# Reading a Two-Helix Binder Against a DUF192 Domain

The target is a DUF192 domain-containing protein from Terrihabitans, possibly one domain of a longer protein.

Target sequence: MTVAAQAAGFSPLTIETKSGAHAFQVEVAADDTTRATGLMYRRTLDADKGMLFDFGRTQPVAMWMQNTYVALDMVFILPDGTVHRVEDHTTPLSTRSIESGVDVRYVLELPAGTADRIGIVRGSKVKHAIIGK

Starting binder sequence: EFTEEEKELARRGRDAFEETEIAMRDLRDSLDDGEEREEVQEARRPFLKVKDKFVELAIEVLQ

This is the structural model for those sequences.
Amino acid sequence: MTVAAQAAGFSPLTIETKSGAHAFQVEVAADDTTRATGLMYRRTLDADKGMLFDFGRTQPVAMWMQNTYVALDMVFILPDGTVHRVEDHTTPLSTRSIESGVDVRYVLELPAGTADRIGIVRGSKVKHAIIGK
Amino acid sequence: EFTEEEKELARRGRDAFEETEIAMRDLRDSLDDGEEREEVQEARRPFLKVKDKFVELAIEVLQ
């Protein structure tokens, strides 16, 4: 029994912060092609949308903003869904490497400003069907 | 339509804004929760608005 309606490849994700539970609809990037493309070329990203990257195993991860026109918050997530760190307000078209800093399994990309707005910090919890699997 | 020199200036400006933004974030993240950390974030918010405006213009030059 699904707990949320899906539209065009979106699935529900919840972020638990000190301000409460916050709901998003995310695309999942779990293979080499979708992870490499990410949110490249997108002209907009709605406030309740994002992309959850699954790297398949816990490892060091590097992200960047190549070909990415929307500013993002990048949330680095441990295998159990715990947020390790946030790189907020990334710079469109930058080729600077954004390193996880430790081994992580997931990265969640959200519209820039989301982390500030809802209080995503180290220790926040991310819930999604693929996390913990 | 834009010259290579104009594109290079746009890249340099974007990179300079990015470095400043990262430095502000790093300072914020080095501080314990409290008034000083929030003061850094409060100062950072208007800077991010100026950065966003510049980066939007830089994208137009670079495309």
């Amino acid at each position: 029994m699904t707990v949320a309606a899906q539209a065009a490849g979106f699935s529900p994700l919840t972020i638990e912060t000190k301000s409460g539970a916050h709901a998003f609809q995310v695309e999942v990037a779990a293979d080499d092609t979708t992870r490499a493309t990410g949110l490249m070329y997108r002209r907009t990203l709605d406030a309740d949308k994002g992309m959850l990257f699954d790297f398949g195993r816990t490892q060091p991860v590097a992200m960047w903003m190549q070909n990415t026109y929307v500013a993002l918050d990048m949330v680095f997530i441990l295998p159990d869904g715990t947020v390790h760190r946030v790189e907020d307000h990334t710079t469109p078209l930058s080729t600077r490497s954004i390193e996880s800093g430790v081994d992580v399994r997931y990265v969640l990309e959200l519209p820039a400003g989301t982390a500030d707005r809802i209080g995503i910090v180290r220790g926040s919890k991310v819930k999604h069907a693929i996390i913990g699997k | 339509e834009f010259t290579e020199e104009e594109k290079e200036l746009a890249r340099r400006g974007r990179d300079a804004f990015e470095e400043t933004e990262i430095a502000m974030r790093d300072l914020r993240d080095s501080l314990d929760d409290g008034e000083e950390r929030e003061e850094v974030q409060e100062a950072r918010r208007p800077f991010l608005k100026v950065k966003d405006k510049f980066v939007e213009l830089a994208i137009e030059v670079l495309q």

Nobody has made or tested any binder described here; the structures are computed, and every statement about binding is a prediction.

## Helix 1 at the T91–R96 loop, and the acidic residues nearby

Rank E18Y, a substitution on the binder's helix 1, against the starting design, which is the best design so far: which is predicted to bind the target more strongly? The starting design, by a wide margin, so it stays in place. Its E18 packs against the target's T91, hydrogen-bonds to the target's S94 and forms a salt bridge with the target's R96. For Y18 the model finds no placement it can trust, so no new contacts can be read. Tyrosine is larger and carries no negative charge, so the loss of a partner for R96 is a likely part of the problem.

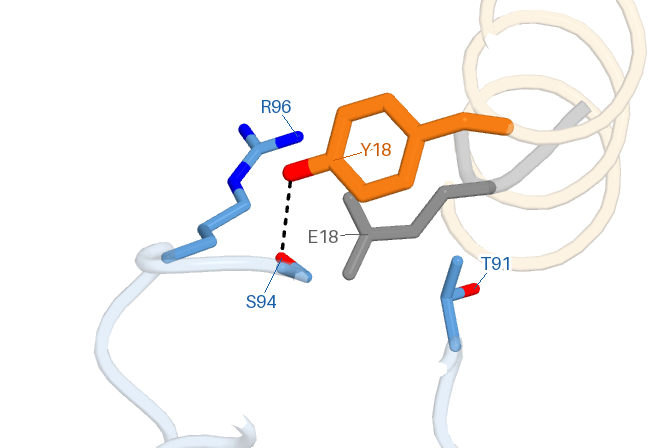
Close-up of E18Y, with the old side chain in gray, the new one in orange and the target's T91, S94 and R96 in blue. Dashes in these pictures mark polar contacts in a single prediction; the text goes by what most predictions agree on, which may be fewer bonds.

Now take two substitutions together: E18Q on helix 1 and R44G on helix 2. Is the pair deleterious to binding of the target? Yes, strongly so by prediction, and the starting design remains the best so far. E18 has the loop contacts we have just met, while the binder's R44 makes a salt bridge with the target's D88. Glutamine is close to glutamate in size but has no charge, and glycine has no side chain to offer D88. Both salt bridges are therefore ruled out, which plausibly hurts. The model gives no reliable pose for the pair, and because the changes arrive together, neither can be blamed alone.

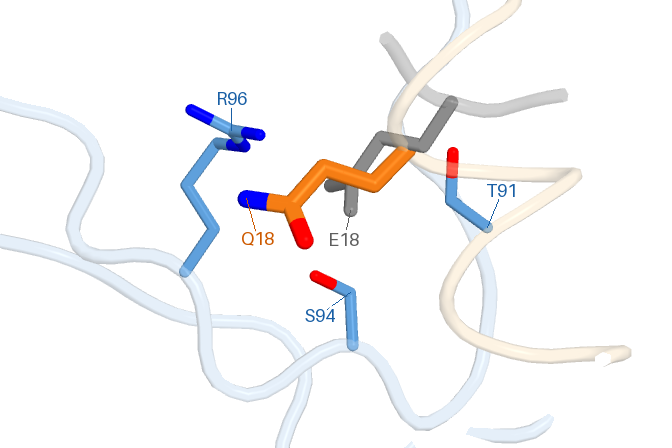
Close-up of E18Q, laid onto the earlier design's pose, with the target's T91, S94 and R96.

Suppose a colleague asks us to check the Q41R version, changed on helix 2: is it a better binder than the best design so far? No, it is predicted to be a poorer one, and Q41 is kept. In the starting design, Q41 hydrogen-bonds to the target's D116. An arginine facing an aspartate sounds like an improvement, yet R41 makes only glancing contact with D116. Elsewhere, the binder's K51 no longer packs against the target's T91. Opposite charge alone, it seems, does not guarantee a useful contact; the binder's R45 already forms a salt bridge with this same D116.

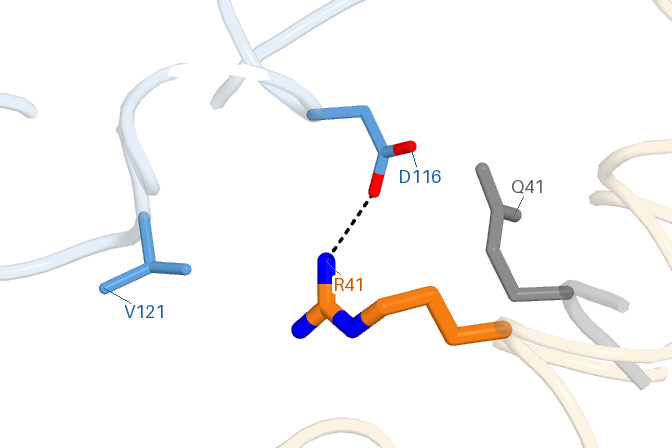
Close-up of Q41R, with the target's D116 and V121.

Weaker or stronger: the binder with E21Q, on helix 1? Far weaker, according to the prediction, so E21 stays. This one should puzzle us. E21 lies near the target's D88, and two negative charges side by side ought to repel. Glutamine removes that repulsion at almost the same size. But the variant has no dependable predicted pose, and the contacts do not explain why. The useful lesson is caution: an apparent flaw in a contact list is not always one that pays to repair.

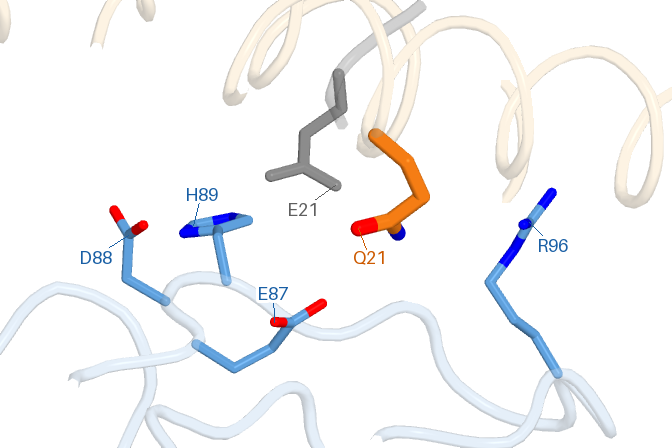
Close-up of E21Q, laid onto the earlier design's pose, with the target's E87, D88, H89 and R96.

## Helix 2 over H89, T91 and P92

If V55Y were made on helix 2, would you call the result a stronger or weaker binder? Much weaker, the prediction says, and V55 is retained. The binder's V55 packs on the target's P92. Y55 still does so and touches T91 as well, and the binder's Q41 picks up a hydrogen bond to D88. Looking only at position 55, we might expect a gain. Look wider, though: R14 and E18 both lose their packing on T91, and D52 loses its hydrogen bond to H89. The bulky aromatic ring probably crowds its surroundings, so that its own contacts cost the binder several others.

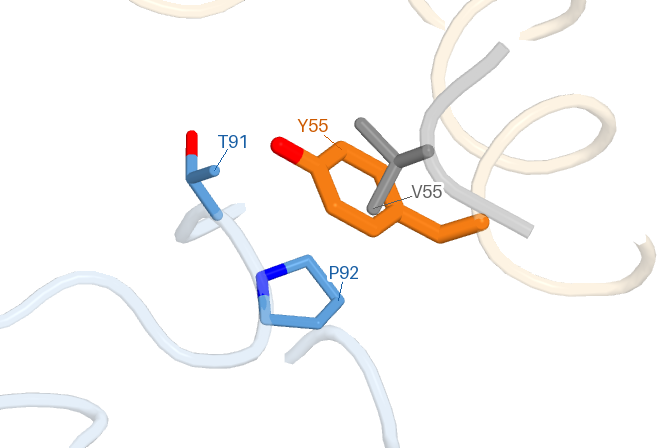
Close-up of V55Y, with the target's T91 and P92.

Next come R28Y on helix 1 and K51L on helix 2, made together. Does this variant hold on to the target more tightly? Seemingly not; its grip is predicted to loosen badly, and both original residues stay. Before the change, R28 forms a salt bridge with D88. K51 hydrogen-bonds to T91 and to the backbone of H89, and also packs on T91. Neither new residue has a trustworthy modelled position. Tyrosine cannot replace the positive charge facing D88, and leucine cannot hydrogen-bond through its side chain, so both losses may contribute. The pair does not tell us how much belongs to each.

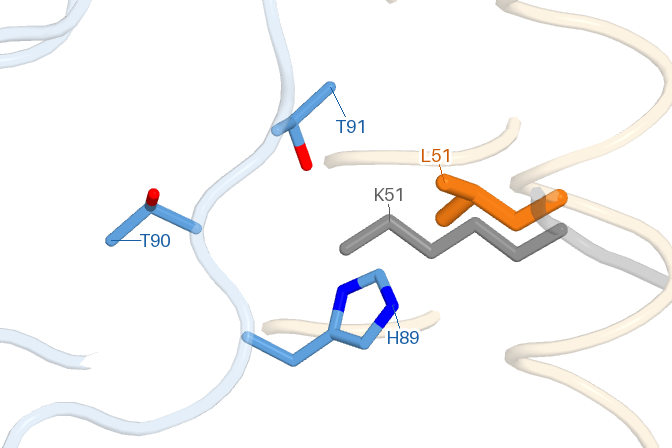
Close-up of K51L, with the target's H89, T90 and T91.

Rank K51E, which reverses the charge at that helix 2 position, against the best design so far: which is predicted to bind more strongly? Neither; they look equivalent, and the design with K51 is carried on. E51 keeps a hydrogen bond to T91 and packs on H89, though the hydrogen bond to the backbone of H89 is gone. The binder's E21 also no longer sits close to D88. Lysine and glutamate have opposite charges, but both have flexible, polar side chains, and the surviving hydrogen bond is a reasonable explanation for the even result.

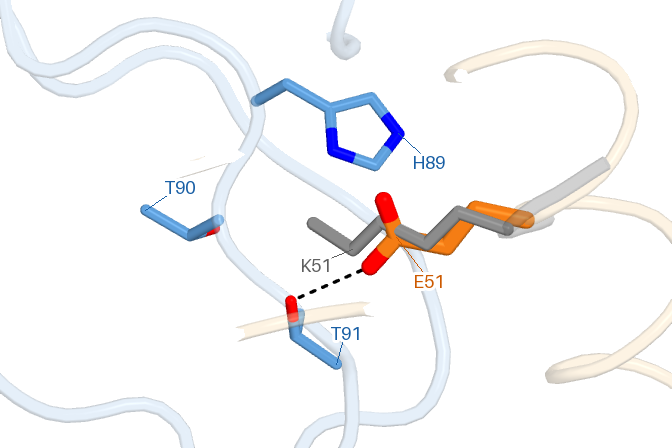
Close-up of K51E, with the target's H89, T90 and T91.

Return to helix 1 and helix 2 with another pair, E18D and R44A. Is it deleterious to binding of the target? Yes, and the predicted loss is large, so E18 and R44 both remain. Aspartate keeps the negative charge that could face R96, but it is shorter than the glutamate that reaches T91, S94 and R96. Alanine removes the charged group that R44 offers to D88. The reduced reach of both side chains is a plausible cause. Again, the model gives no reliable pose, and the two effects cannot be separated.

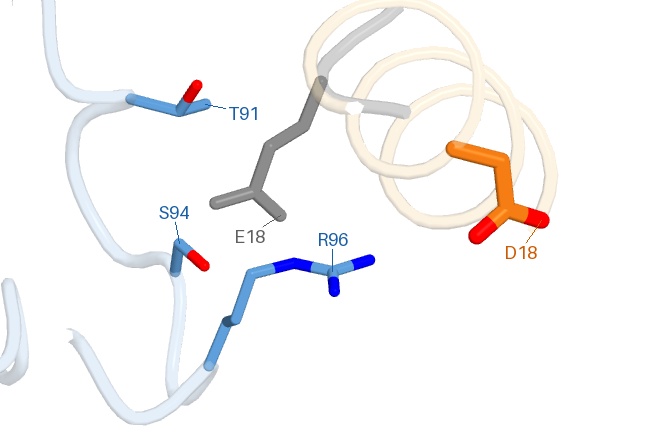
Close-up of E18D, laid onto the earlier design's pose, with the target's T91, S94 and R96.

Here is another request for a second opinion: is the version with R14K, on helix 1, a better binder than the best design so far? No, the two are predicted to be on par, and R14 is the one carried forward. Arginine packs on the target's T91, and so does lysine. Both are long and positively charged, which fits the lack of any clear difference. At this position, the modelled contact seems to tolerate either residue.

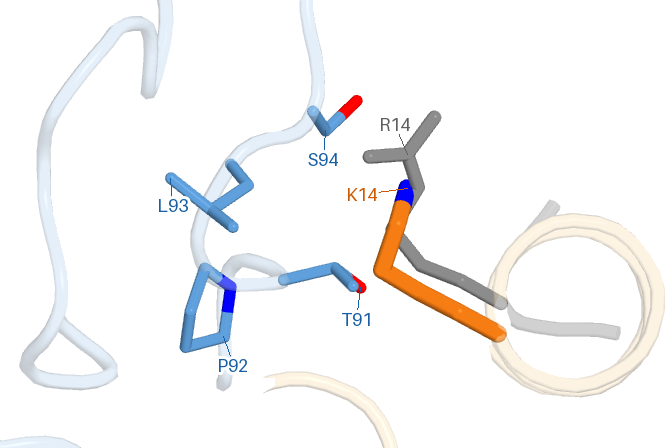
Close-up of R14K, with the target's T91, P92, L93 and S94.

## Helix 1 beside E87 and D88

Weaker or stronger: the binder with R25Y on helix 1 and D52T on helix 2? Far weaker, by prediction, and neither substitution is kept. The binder's R25 packs on the target's E87 and forms a salt bridge with it, while D52 packs on H89 and hydrogen-bonds to it. Tyrosine gives up the positive charge opposite E87, and threonine gives up the negative charge beside H89. The first loss is an especially plausible contributor, but the model offers no confident arrangement of the pair and no way to divide the blame.

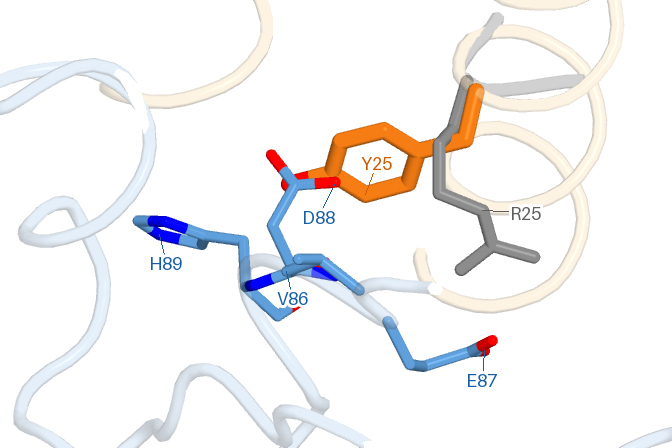
Close-up of R25Y, laid onto the earlier design's pose, with the target's V86, E87, D88 and H89.

If R25K were made on its own, would you call the result a stronger or weaker binder? Stronger, the prediction says, and K25 now becomes part of the best design so far. The salt bridge with E87 survives, and the lysine side chain adds a hydrogen bond to the backbone of D88. There are changes elsewhere too: E21 is no longer close to D88, while Q41 loses its hydrogen bond to D116. Keeping the positive charge while gaining a second contact is the likely benefit, and it appears to outweigh the loss at Q41.

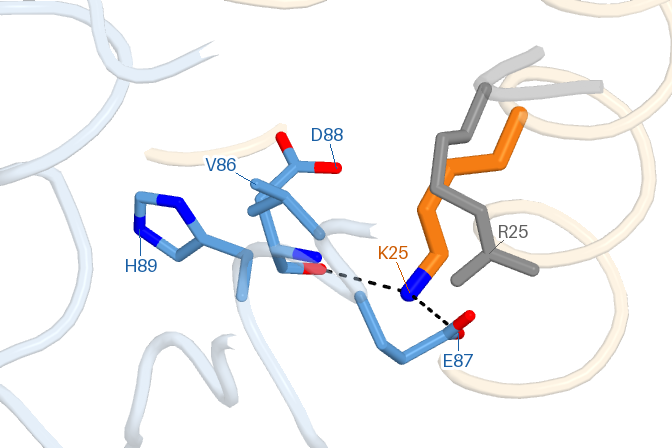
Close-up of R25K, with the target's V86, E87, D88 and H89.

## Helix 2 from H89 to Y69, and across to D116

With K25 in place, consider L48S and D52A, both on helix 2. Does this variant hold on to the target more tightly? Seemingly not; the predicted grip is far looser, and L48 and D52 stay. L48 packs on H89, whereas D52 makes only slight contact with that histidine in the current best design. Serine is smaller and more polar than leucine, so lost packing at position 48 is a sensible suspicion. It is only a suspicion: the variant has no dependable pose, and D52A was changed at the same time.

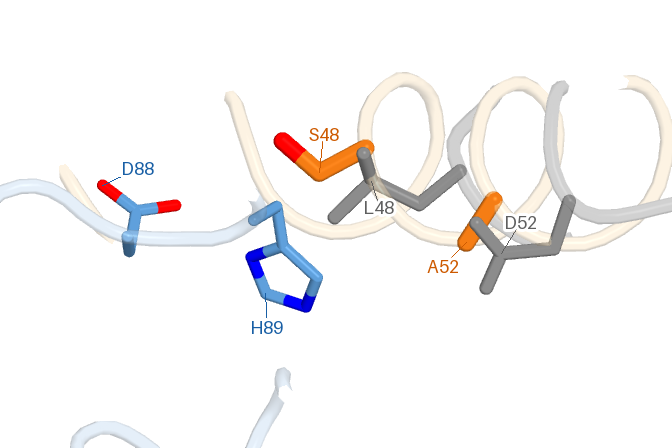
Close-up of L48S and D52A, with the target's D88 and H89.

Rank V55I with I59Y, again on helix 2, against the best design so far: which is predicted to bind more strongly? The best design so far, by a large margin, so V55 and I59 are kept. I55 still packs on P92, just as V55 does. The visible change is at position 59. There, isoleucine packs on the target's Y69, P92 and L93, while tyrosine packs on Y69 and R43 and hydrogen-bonds to R43. The new polar contact apparently does not repay the lost packing on P92 and L93, although the paired design leaves some doubt about V55I's share.

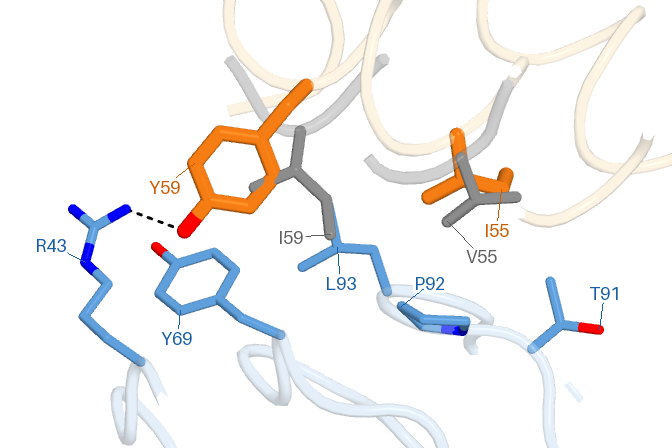
Close-up of V55I and I59Y, with the target's R43, Y69, T91, P92 and L93.

Is R45Y, on helix 2, deleterious to binding of the target? No, it is predicted to be neutral, and R45 remains in the design carried forward. Arginine makes a salt bridge with D116; tyrosine makes a hydrogen bond to the same residue. The charge is lost, but a polar link to the acid remains, which may be why the two designs come out level.

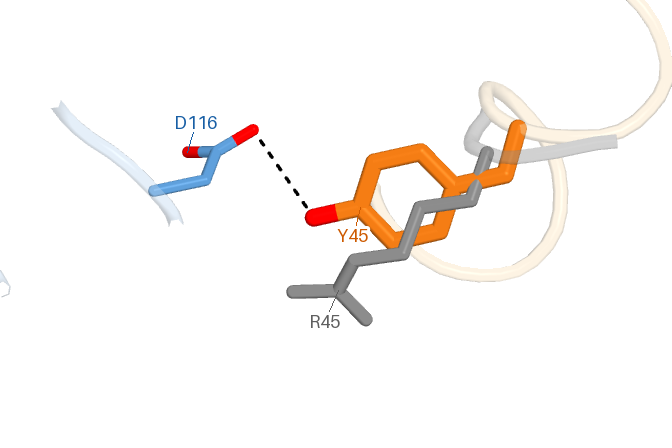
Close-up of R45Y, with the target's D116.

## The acidic pair revisited, with H89 and T91

We are asked to check one more helix 1 version, R28P: is it a better binder than the best design so far? No, it is predicted to be a poorer binder, and R28 is kept. The arginine's salt bridge with D88 disappears, and P28 has no lasting contact with the target. The binder's K25 does form a salt bridge with D88 instead, but this does not rescue the predicted binding. Proline has no charge to offer and generally fits poorly within a helix, so it is an unpromising replacement here.

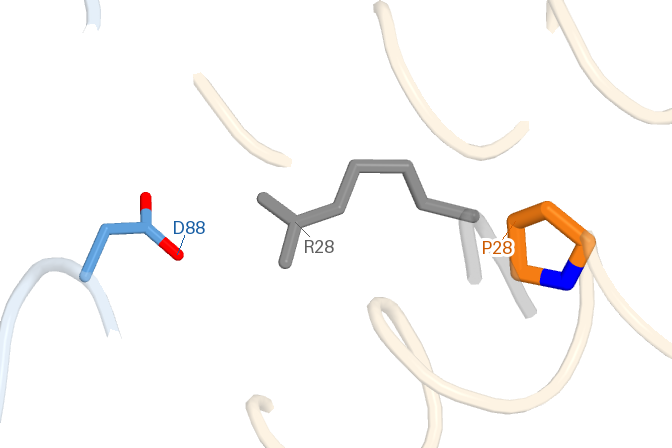
Close-up of R28P, with the target's D88.

Weaker or stronger: the binder with R28K, which preserves the positive charge? Weaker, in the model's estimate, so R28 again stays. K28 makes no lasting contact with the target. K25 gains a salt bridge with D88, as it does with proline at position 28, and E21 moves back near D88 with its like charge. Charge at position 28 is evidently not enough by itself. Arginine's larger charged group may suit this place better than lysine's.

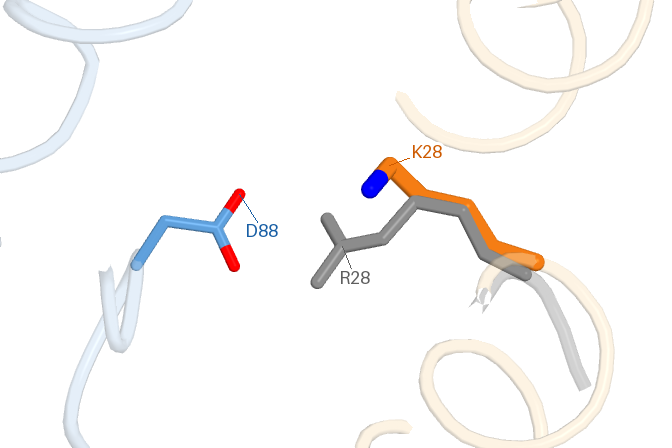
Close-up of R28K, with the target's D88.

If E21H and I22D were made together on helix 1, would you call the result a stronger or weaker binder? Weaker, by prediction, and E21 and I22 are retained. Something is gained: H21 packs on D88 and hydrogen-bonds to its backbone, and D22 forms a salt bridge with R96. But D22 also places a negative charge near the target's E87, where I22 had simply packed on R96. Meanwhile, R14 loses its packing on L93, and K25 loses its hydrogen bond to the backbone of D88. The new repulsion near E87 is a plausible cost, though the pair cannot show which substitution matters more.

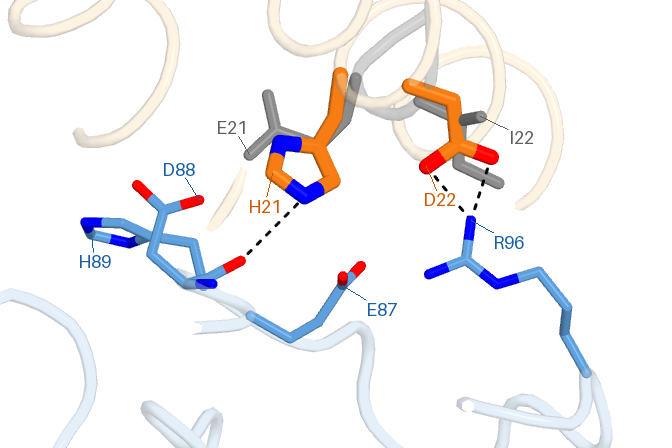
Close-up of E21H and I22D, with the target's E87, D88, H89 and R96.

Does the variant with R44Y and V55M, both on helix 2, hold on to the target more tightly? Seemingly yes; it is predicted to be stronger, and both substitutions join K25 in the best design so far. Y44 exchanges R44's salt bridge with D88 for a hydrogen bond to the same residue. M55 packs on P92, as V55 did, and Q41 regains its hydrogen bond to D116. Tyrosine can keep a polar link to D88 without a charge, and methionine keeps a nonpolar surface against P92. Those features fit the gain, but the credit has to be shared.

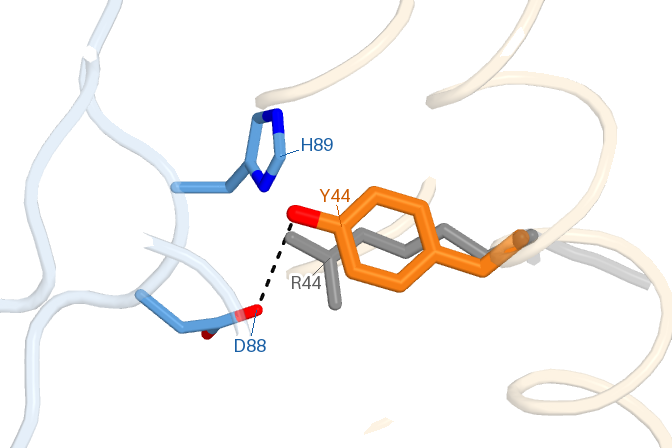
Close-up of R44Y, with the target's D88 and H89.

Rank K51Q, on helix 2, against this updated best design: which is predicted to bind the target more strongly? The best design so far, by far, so K51 stays. K51 hydrogen-bonds to T91 and to the backbone of H89, and packs on T91. Glutamine is polar and could in principle hydrogen-bond too, yet the model finds no reliable pose for it. The loss of charge is one difference from both lysine and glutamate, but the contacts do not explain why glutamine should fare so badly.

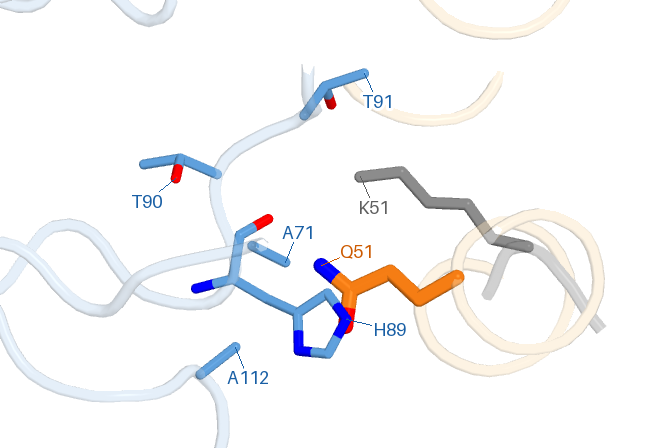
Close-up of K51Q, laid onto the earlier design's pose, with the target's A71, H89, T90, T91 and A112.

## The assembled interface

The overall best design carries R25K, R44Y and V55M, and is predicted to bind far more strongly than the starting design.

Final binder sequence: EFTEEEKELARRGRDAFEETEIAMKDLRDSLDDGEEREEVQEAYRPFLKVKDKFMELAIEVLQ

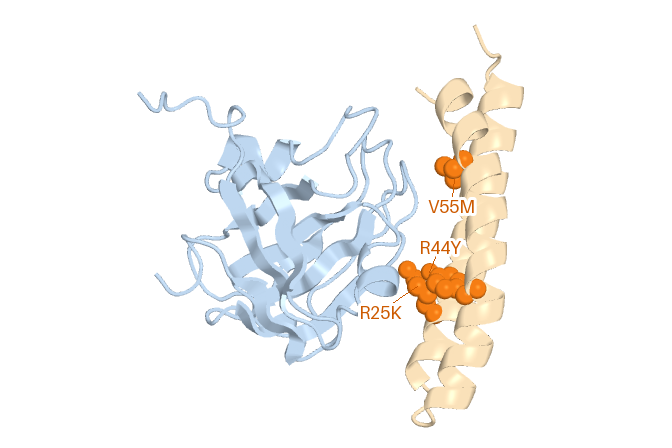
The whole final complex, with the target in pale blue, the binder in pale orange and the side chains that differ from the start shown as orange spheres.

## What this target wants from a binder

Taken together, the predictions favor a binder that answers each part of the target with a different kind of side chain.

Around the target's E87 and D88, they favor positive charge on helix 1. Lysine is best among the residues tried at position 25, and arginine at 28, where even lysine is predicted to be weaker. Position 44 need not be charged: tyrosine can hydrogen-bond to D88, although its benefit was seen only alongside V55M. Near D116, Q41 and R45 provide polar contacts. Tyrosine is tolerated at 45, but arginine at 41 is not an improvement.

At the T91–R96 loop, glutamate is the favored residue at position 18. Tyrosine alone is predicted to be far worse; glutamine and aspartate also fail, but only in pairs with changes at 44. Position 14 accepts arginine or lysine. Position 51 favors lysine; glutamate was comparable in the starting design, while glutamine failed badly in a later one, so this position deserves care rather than a simple rule.

Over H89, P92, L93 and Y69, the predictions favor nonpolar side chains: leucine at 48, methionine or valine at 55 and isoleucine at 59. Avoid tyrosine at 55, where it disturbs neighboring contacts. Be wary of tyrosine at 59 and serine at 48, remembering that each was tested with a partner. I22 likewise seems better left nonpolar against R96, with the same reservation.

Finally, keep E21 despite its acidic surroundings. Removing its charge alone is predicted to be very costly, for reasons the contacts do not reveal. D52 was never changed by itself, so its own importance remains open. The broad lesson is to judge a substitution by what happens across the interface, because a new contact at one position can come with losses at several others.